# Shaping a minibinder for the enamine deaminase RidA

The target is RidA, an enamine deaminase of the YjgF/YER057c/UK114 family, from Actinomycetes. Its site combines a stretch near the N-terminus, bearing aromatic side chains, with a helical surface rich in alanine.

Target sequence: MTHTAHDTTVHINPTTWNAGFHYDQAQLRRAPEMLLTLAGQGPVDASGQLLHPGEVAPQLAAAFANVEELLAAGGMGLRDVLRMTVFTTDVDGTLAAYGAIVSRLAAAGATPPATLVGVTRLAIPGMTVEIEVTAGR

Starting binder, 69 residues: GVKILYSLDPAYLKYDQKNSKFVLMLVDKNNKISSKELPVGSSLEEAKKVVEEIEDDYKLIVVFFIPAR

Computed backbone of the complex, before any changes:
Amino acid sequence: MTHTAHDTTVHINPTTWNAGFHYDQAQLRRAPEMLLTLAGQGPVDASGQLLHPGEVAPQLAAAFANVEELLAAGGMGLRDVLRMTVFTTDVDGTLAAYGAIVSRLAAAGATPPATLVGVTRLAIPGMTVEIEVTAGR
Amino acid sequence: GVKILYSLDPAYLKYDQKNSKFVLMLVDKNNKISSKELPVGSSLEEAKKVVEEIEDDYKLIVVFFIPAR
Repeated sequence: MTHTAHDTTVHINPTTWNAGFHYDQAQLRRAPEMLLTLAGQGPVDASGQLLHPGEVAPQLAAAFANVEELLAAGGMGLRDVLRMTVFTTDVDGTLAAYGAIVSRLAAAGATPPATLVGVTRLAIPGMTVEIEVTAGR
Repeated sequence: GVKILYSLDPAYLKYDQKNSKFVLMLVDKNNKISSKELPVGSSLEEAKKVVEEIEDDYKLIVVFFIPAR
């Protein structure tokens, strides 16, 4: 069996209070050869239509699907995500809906360091969530 | 009062997650953050019972269902 050291991520979790979120507190990686940086992804379809206005759970799922599509377009997957930030106007609703993100991460075997943060509003009326990702391999 | 949130994905349960577990994120009244794992194979009803038993000690409880690793 041969693996190069650049293929190995060190998962760092000195505490486990965050286990339910399915993220590592830190990851130590070799510098990637390519970085893929995403603009914040909202729950918008290919035509620019805001999906599910005001409905956090389906908006979170749609925004995450857009993240996955951009990752794939850049030749990357969830395991390549270096950092994920979820912006929301409804922290409690997003916490209650977050299981959908956990399930996608678990299916991919990915534990990217992540932040969930509340904001006063997002740029588009009716938009409740936006997800920002940096990936690299 | 305590805020109790169930962060569950019904689609995840369809993947036959017999190696999955409930994990509670807990913030107590002194702002100490901790977690509690339930045994693998526990039901949602059992998780709700645990929440009811401990809720008076906490101001936030978030219930997750994750792989048991």

All structures and outcomes here are computed rather than measured, with each mutation's effect inferred from how a prediction rates the interface. Every mutant is made from, and compared with, the best design so far, called the reference.

## Y6E, S7L and F64Y

Problem: What happens when the binder takes Y6E in its first strand, S7L in the following loop and F64Y in its fourth strand?

Solution: The mutant comes out far behind in the prediction, with no reliable placement. In the reference, binder S7 hydrogen-bonds to the target backbone, Y6 grazes target A96, and F64 rests on target G20 and F21. This mutant alone cannot tell us which change matters.

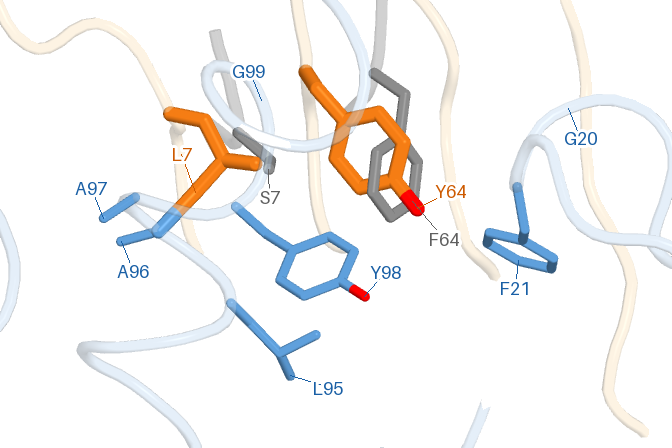
S7L and F64Y near target G20, F21 and L95 to G99, with old side chains gray, new ones orange and target residues blue. Each close-up shows one of several predicted models, with close polar atoms joined by dashes; the text goes by what most predictions agree on, which may be fewer bonds.

## S7Y

Problem: How does the binder respond to S7Y, a larger side chain that still carries a hydroxyl?

Solution: The modelled interface deteriorates sharply. Serine hydrogen-bonds to the backbone of target L95, Y98 and G99, whereas the tyrosine mutant cannot be placed with confidence. Probably the ring is too bulky to sit so near the helix.

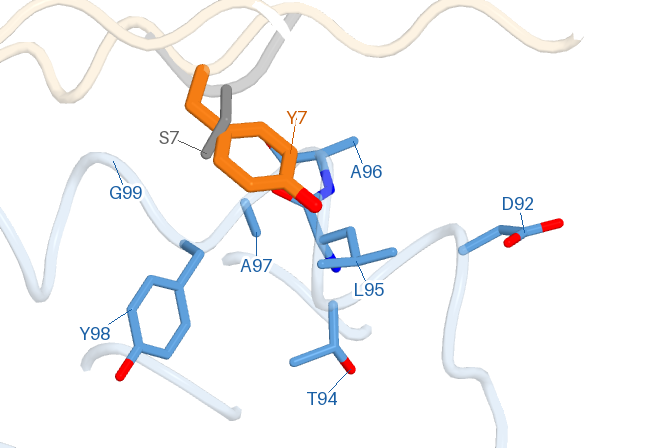
S7Y, laid onto the earlier design's pose, beside target L95 to G99.

## F64Q

Problem: What follows from F64Q, which trades a ring for an amide in the fourth strand?

Solution: The prediction is essentially unchanged. Glutamine only brushes target G20 and F21, where phenylalanine packs. Other contacts shift, with binder I33 gaining target F21 and binder M25 losing target W17, so gains may offset losses. The reference keeps F64.

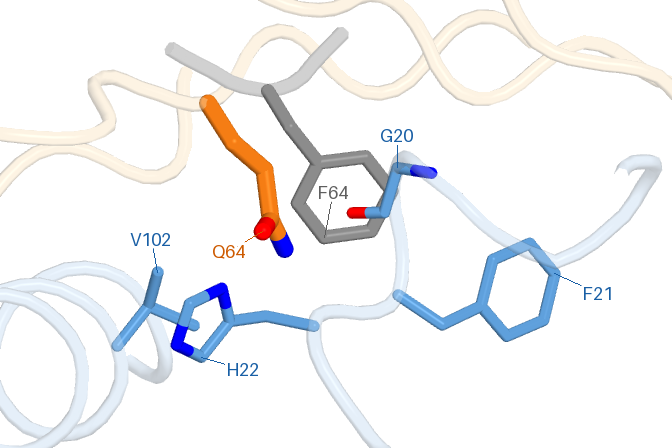
F64Q with target G20, F21, H22 and V102.

## D9R, S34D and I66Y

Problem: Suppose D9R reverses a loop charge while S34D and I66Y alter the third and fourth strands. Which way does the design move?

Solution: It falls far behind in the prediction, and its position becomes uncertain. Binder D9 originally hydrogen-bonds to target S103, I66 lies against target G20, and S34 skims target W17. Altered charge or added bulk could be responsible.

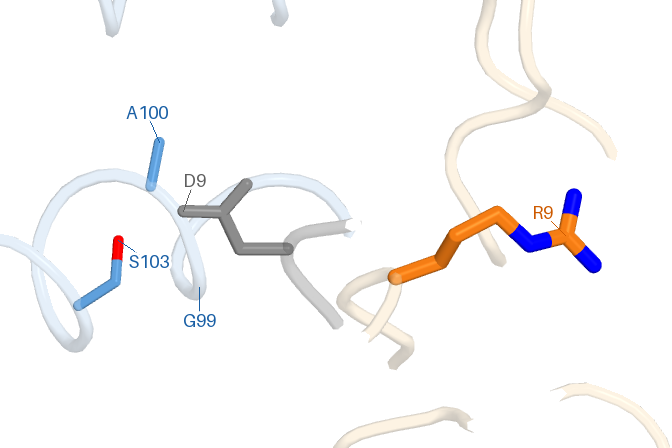
D9R with target G99, A100 and S103.

## L5Q

Problem: What does L5Q, a polar replacement of similar size, do in the first strand?

Solution: This mutant is expected to be a much weaker binder. Leucine sits against target D92 and L95, and with glutamine no dependable arrangement emerges. The likely reason is that this patch needs a nonpolar partner.

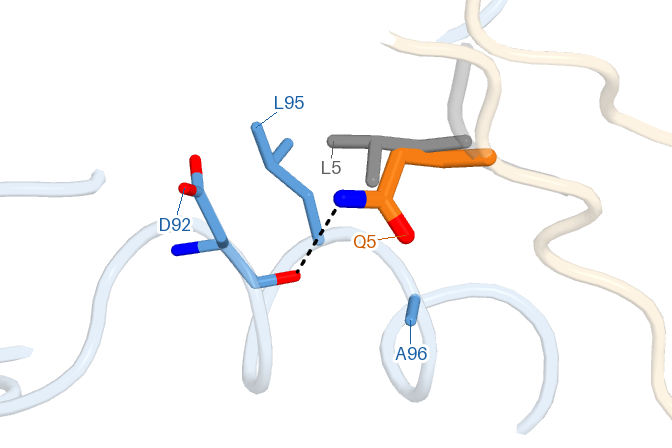
L5Q with target D92, L95 and A96.

## F65M

Problem: How does F65M, a flexible chain in place of a fourth-strand ring, compare?

Solution: It draws level in the prediction and is not kept. Both side chains make only glancing contact with target V102, which suggests that neither contributes much to the interface.

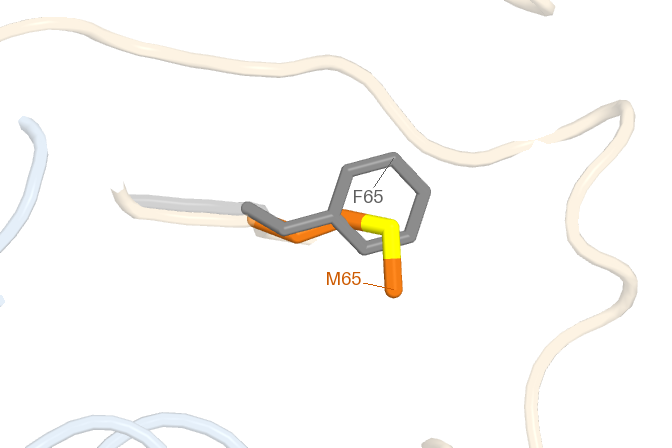
F65M, with no target residue close enough to be drawn.

## F64H

Problem: What about F64H, which puts a smaller, more polar ring in the fourth strand?

Solution: The modelled interface deteriorates. Phenylalanine covers target G20 and F21, while the histidine mutant has no trustworthy placement. Polarity alone cannot be the reason, since glutamine is tolerated, and the contacts leave the difference unexplained.

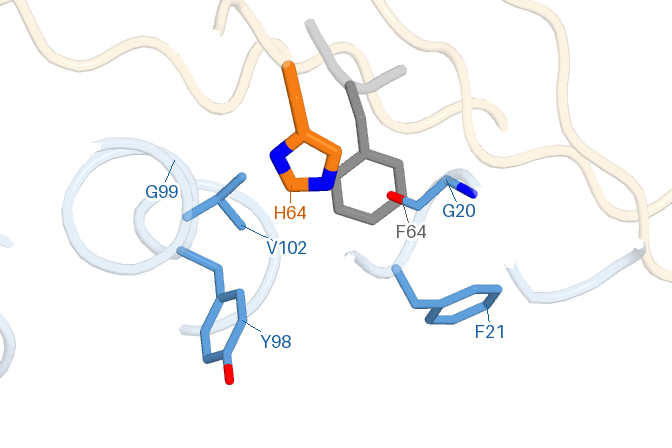
F64H with target G20, F21, Y98, G99 and V102.

## D9F

Problem: If D9F turns the loop's aspartate into a hydrophobic ring, what should we expect?

Solution: The mutant comes out behind in the prediction, with its docking unresolved. Aspartate touches target A100 and hydrogen-bonds to target S103. Phenylalanine cannot form that bond and may also be too large here.

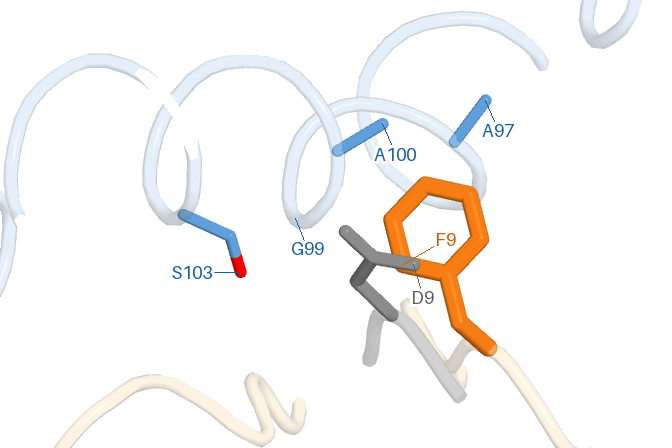
D9F with target A97, G99, A100 and S103.

## S7L

Problem: What does the loop mutation S7L do on its own?

Solution: A much weaker binder is expected, and no convincing complex forms. Leucine lacks the hydroxyl that serine offers the backbone of target L95, Y98 and G99. Together with S7Y, this points to a need for a small hydrogen-bonding side chain.

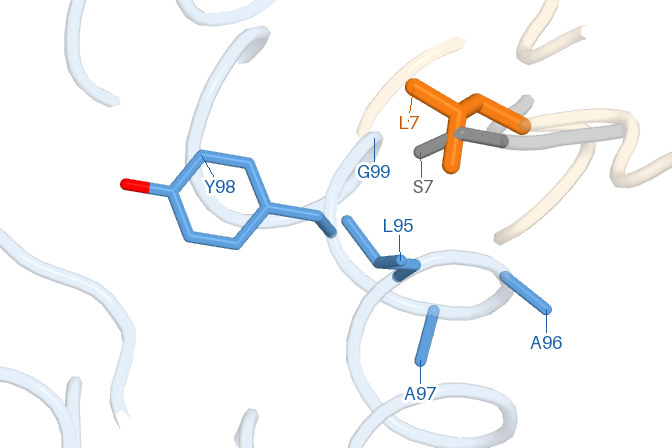
S7L, laid onto the earlier design's pose, beside target L95 to G99.

## K3R, L5I and Y6R

Problem: How does the first strand take K3R, L5I and Y6R together?

Solution: The modelled interface deteriorates badly, leaving the binder's position in doubt. In the reference, binder K3 forms a salt bridge with target D92, L5 meets target D92 and L95, and Y6 brushes target A96. Two of the changes look conservative, but none is isolated here.

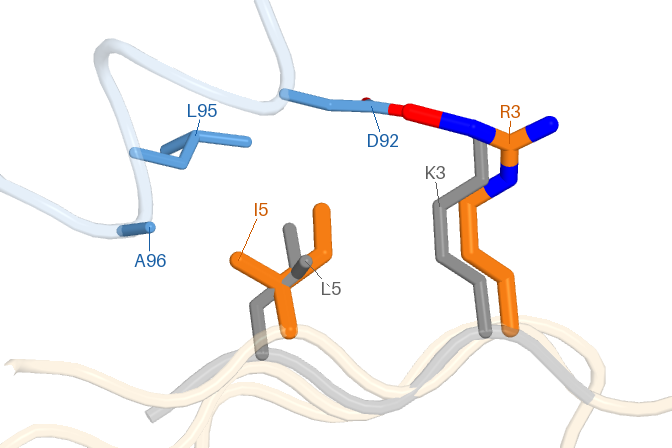
L5I and K3R with target D92, L95 and A96.

## L5F

Problem: What comes of L5F, a larger, aromatic side chain in the first strand?

Solution: It comes out ahead in the prediction and becomes the reference. Phenylalanine keeps leucine's contacts with target D92 and L95 and adds A96, while binder F64 gains target V102. A broad nonpolar face plausibly covers this part of the helix more fully, consistent with the setback from L5Q.

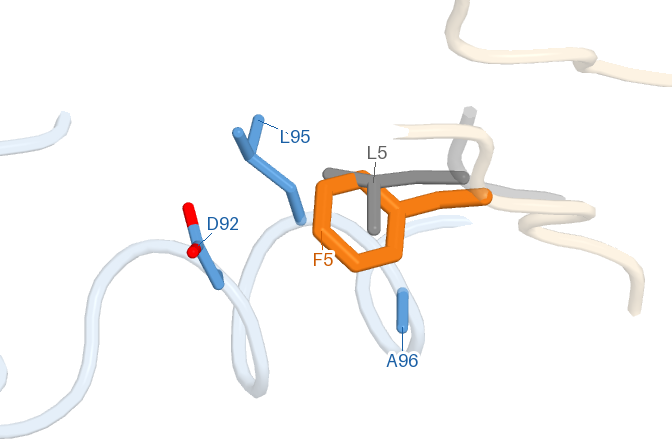
L5F with target D92, L95 and A96.

## S7L, M25R and F65L

Problem: With binder F5 in place, how do S7L, second-strand M25R and fourth-strand F65L fare?

Solution: They land far behind in the prediction, without a credible placement. Binder S7 loses its hydroxyl, and M25, which lies against target F21, becomes charged. Binder F65 had hardly reached target V102. Given its earlier effect, S7L may be explanation enough.

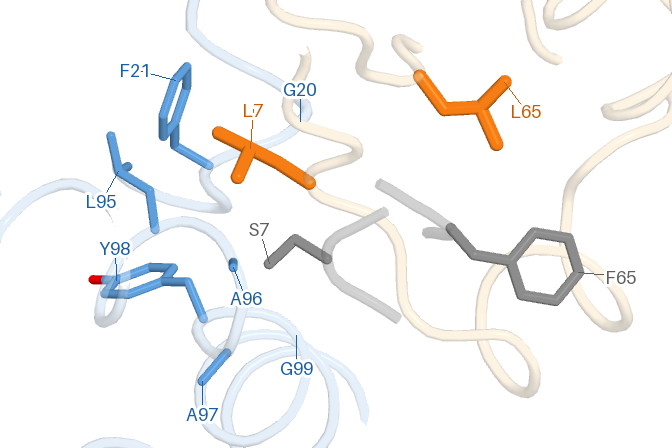
S7L and F65L with target G20, F21 and L95 to G99.

## K3R, V23A and I66L

Problem: What is the net effect of K3R, V23A and I66L, in the first, second and fourth strands?

Solution: The prediction hardly moves, so the reference stays. Arginine preserves the salt bridge to target D92. Binder positions 23 and 66 both give up their packing against target G20, while binder S35 gains a hydrogen bond to its backbone, perhaps in compensation.

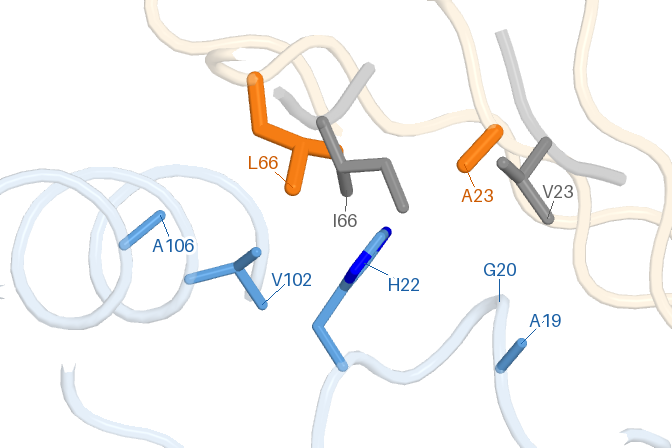
I66L and V23A with target A19, G20, H22, V102 and A106.

## L13E, S34Q and S35P

Problem: Where does the design stand after L13E in a loop, plus S34Q and S35P in the third strand?

Solution: The modelled interface improves greatly, and all three mutations pass into the reference. Binder S35 had touched target W17 and hydrogen-bonded to the backbone of target T16. Proline gives up that bond but nestles against target T16, W17 and A19. Binder position 13 still has no lasting contact, and position 34 still only skims target W17.

Farther away, binder Y15 gains target S103 and binder P67 gains target S103 and A107, as binder D9 lets go of S103. Proline's rigid, nonpolar ring beside the tryptophan is an attractive explanation, but the credit belongs to the three together.

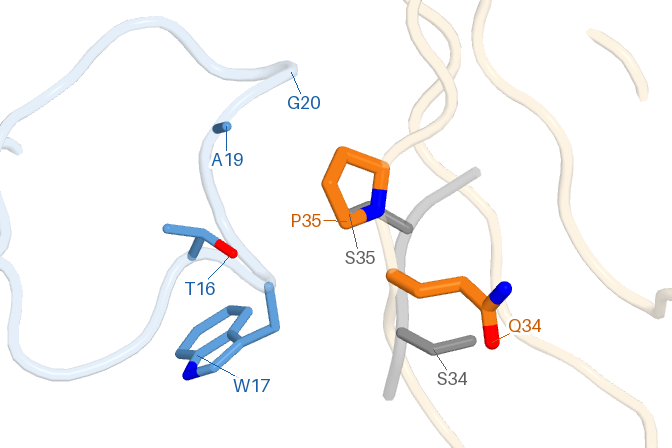
S35P and S34Q with target T16, W17, A19 and G20.

## D9L, I33V and F64W

Problem: What if D9L removes a loop charge, I33V trims a third-strand side chain and F64W enlarges a fourth-strand ring?

Solution: The result is expected to be a far weaker binder. Leucine scarcely reaches target A100, though valine keeps target W17 and adds F21. Binder F64 by now contacts target G20, F21, Y98, G99 and V102, and tryptophan loses G20 and Y98. The larger ring may fit poorly, but its share of the loss is unknown.

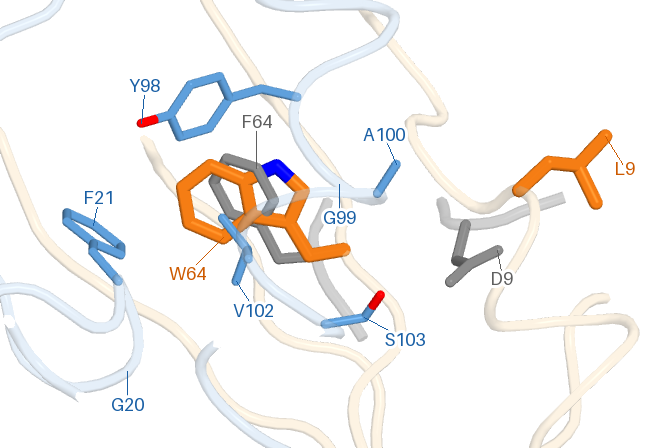
F64W and D9L with target G20, F21, Y98, A100 and V102.

## K3Y

Problem: How does K3Y, exchanging a positive charge for an aromatic ring, affect the first strand?

Solution: The mutant drops far behind in the prediction. Lysine's salt bridge to target D92 disappears, and tyrosine merely grazes that residue. Binder F64 also loses target G20 and Y98. Since arginine can preserve the bridge, positive charge seems to be what counts here.

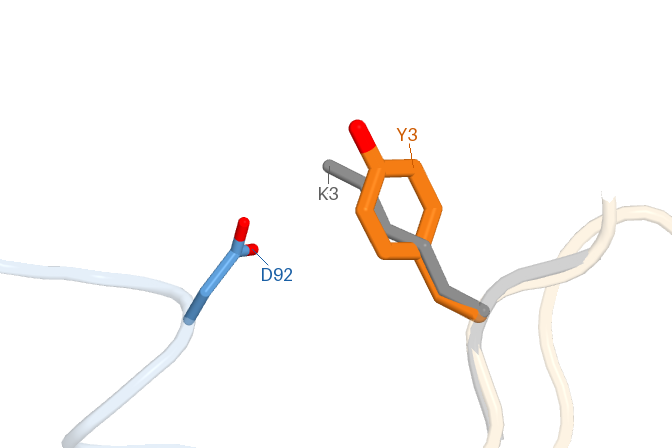
K3Y with target D92.

## F64M

Problem: What happens with F64M, which is still hydrophobic but has no ring?

Solution: Binding is predicted to weaken. Methionine retains target G20, F21, Y98 and V102 but loses G99. A flat ring may fill this space better in the present reference, although the neutral F64Q result in the starting design warns against calling it essential.

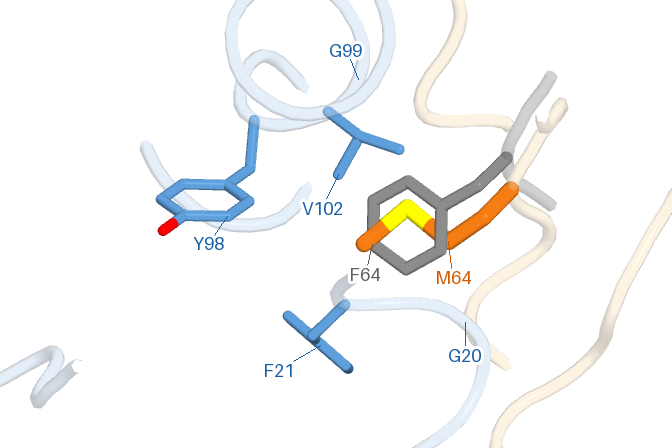
F64M with target G20, F21, Y98, G99 and V102.

## F5L, Y15Q and F64Y

Problem: Take the reversion F5L, add Y15Q in a loop and F64Y in the fourth strand. What results?

Solution: The modelled interface deteriorates steeply. Leucine loses the packing against target D92. Binder Y15 had rested on target S103 and A107, whereas glutamine hydrogen-bonds to S103. Binder Y64 keeps only target G99 and V102. The new bond apparently cannot offset the lost packing, though no single mutation can be blamed.

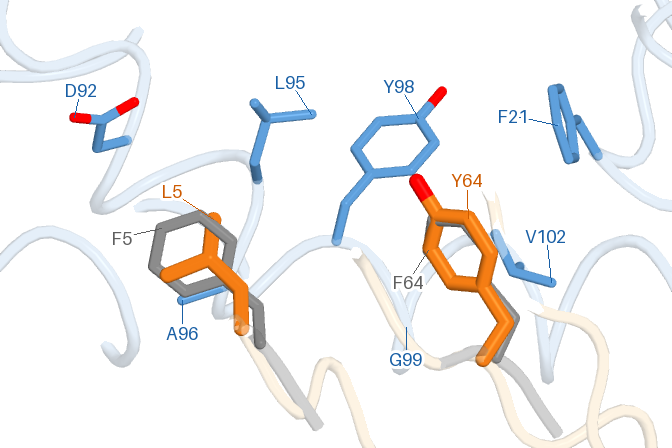
F64Y and F5L with target F21, D92, L95, A96, G99 and V102.

## P67Y

Problem: What does P67Y do in the loop near the binder's C-terminus?

Solution: It comes out far behind in the prediction. Proline fits against target S103, A106 and A107, while tyrosine only brushes the two alanines. Binder R69 also loses contact with target G109 and leaves the like-charged target R79, a possible relief that does not rescue the mutant. Proline's compact, rigid shape probably holds this tail against the helix.

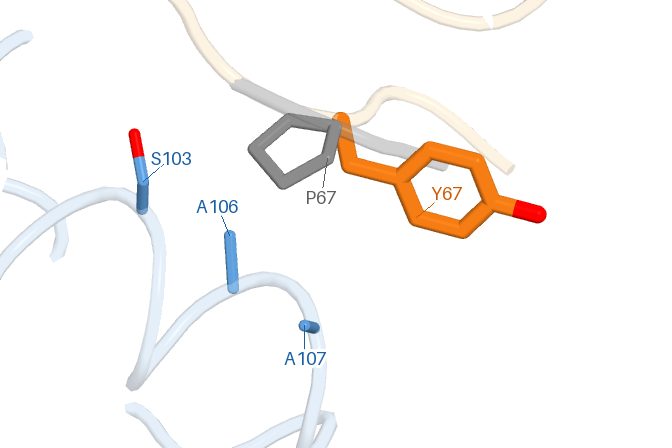
P67Y with target S103, A106 and A107.

## The resulting design

The best design carries L5F, L13E, S34Q and S35P. It comes out far ahead of the start in the prediction, with a confidently modelled interface, though whether it really binds is unknown.

Final sequence: GVKIFYSLDPAYEKYDQKNSKFVLMLVDKNNKIQPKELPVGSSLEEAKKVVEEIEDDYKLIVVFFIPAR

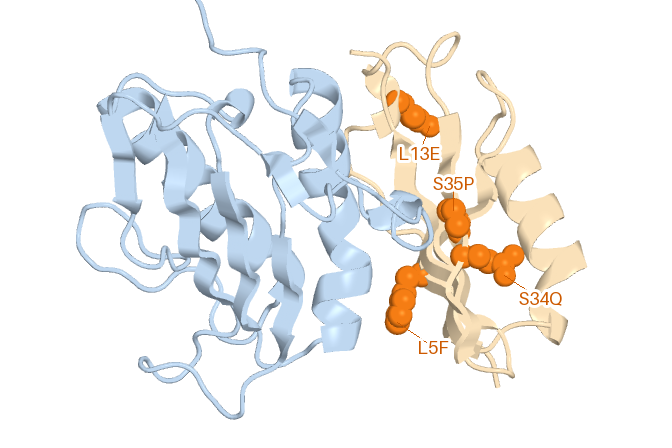
The whole final complex, with the target pale blue, the binder pale orange and side chains that differ from the start as orange spheres.

## What this target wants from a binder

Along the target helix, the predictions favor a positive charge at binder position 3 for target D92, phenylalanine at 5 over target L95 and A96, and a small serine at 7 to hydrogen-bond with the target backbone. They favor phenylalanine at binder 64, spanning target G20 and F21 on one side and Y98, G99 and V102 on the other, and compact proline at 67 beside target A106 and A107.

Around target W17 and F21, the favored design offers nonpolar M25, I33 and P35, the last supported only in company with E13 and Q34. Binder positions 23, 65 and 66 appear more forgiving.

The predictions argue against bulk at binder 7 or 67, a polar side chain at 5, phenylalanine at 9, histidine or methionine at 64, and giving up the charge at 3.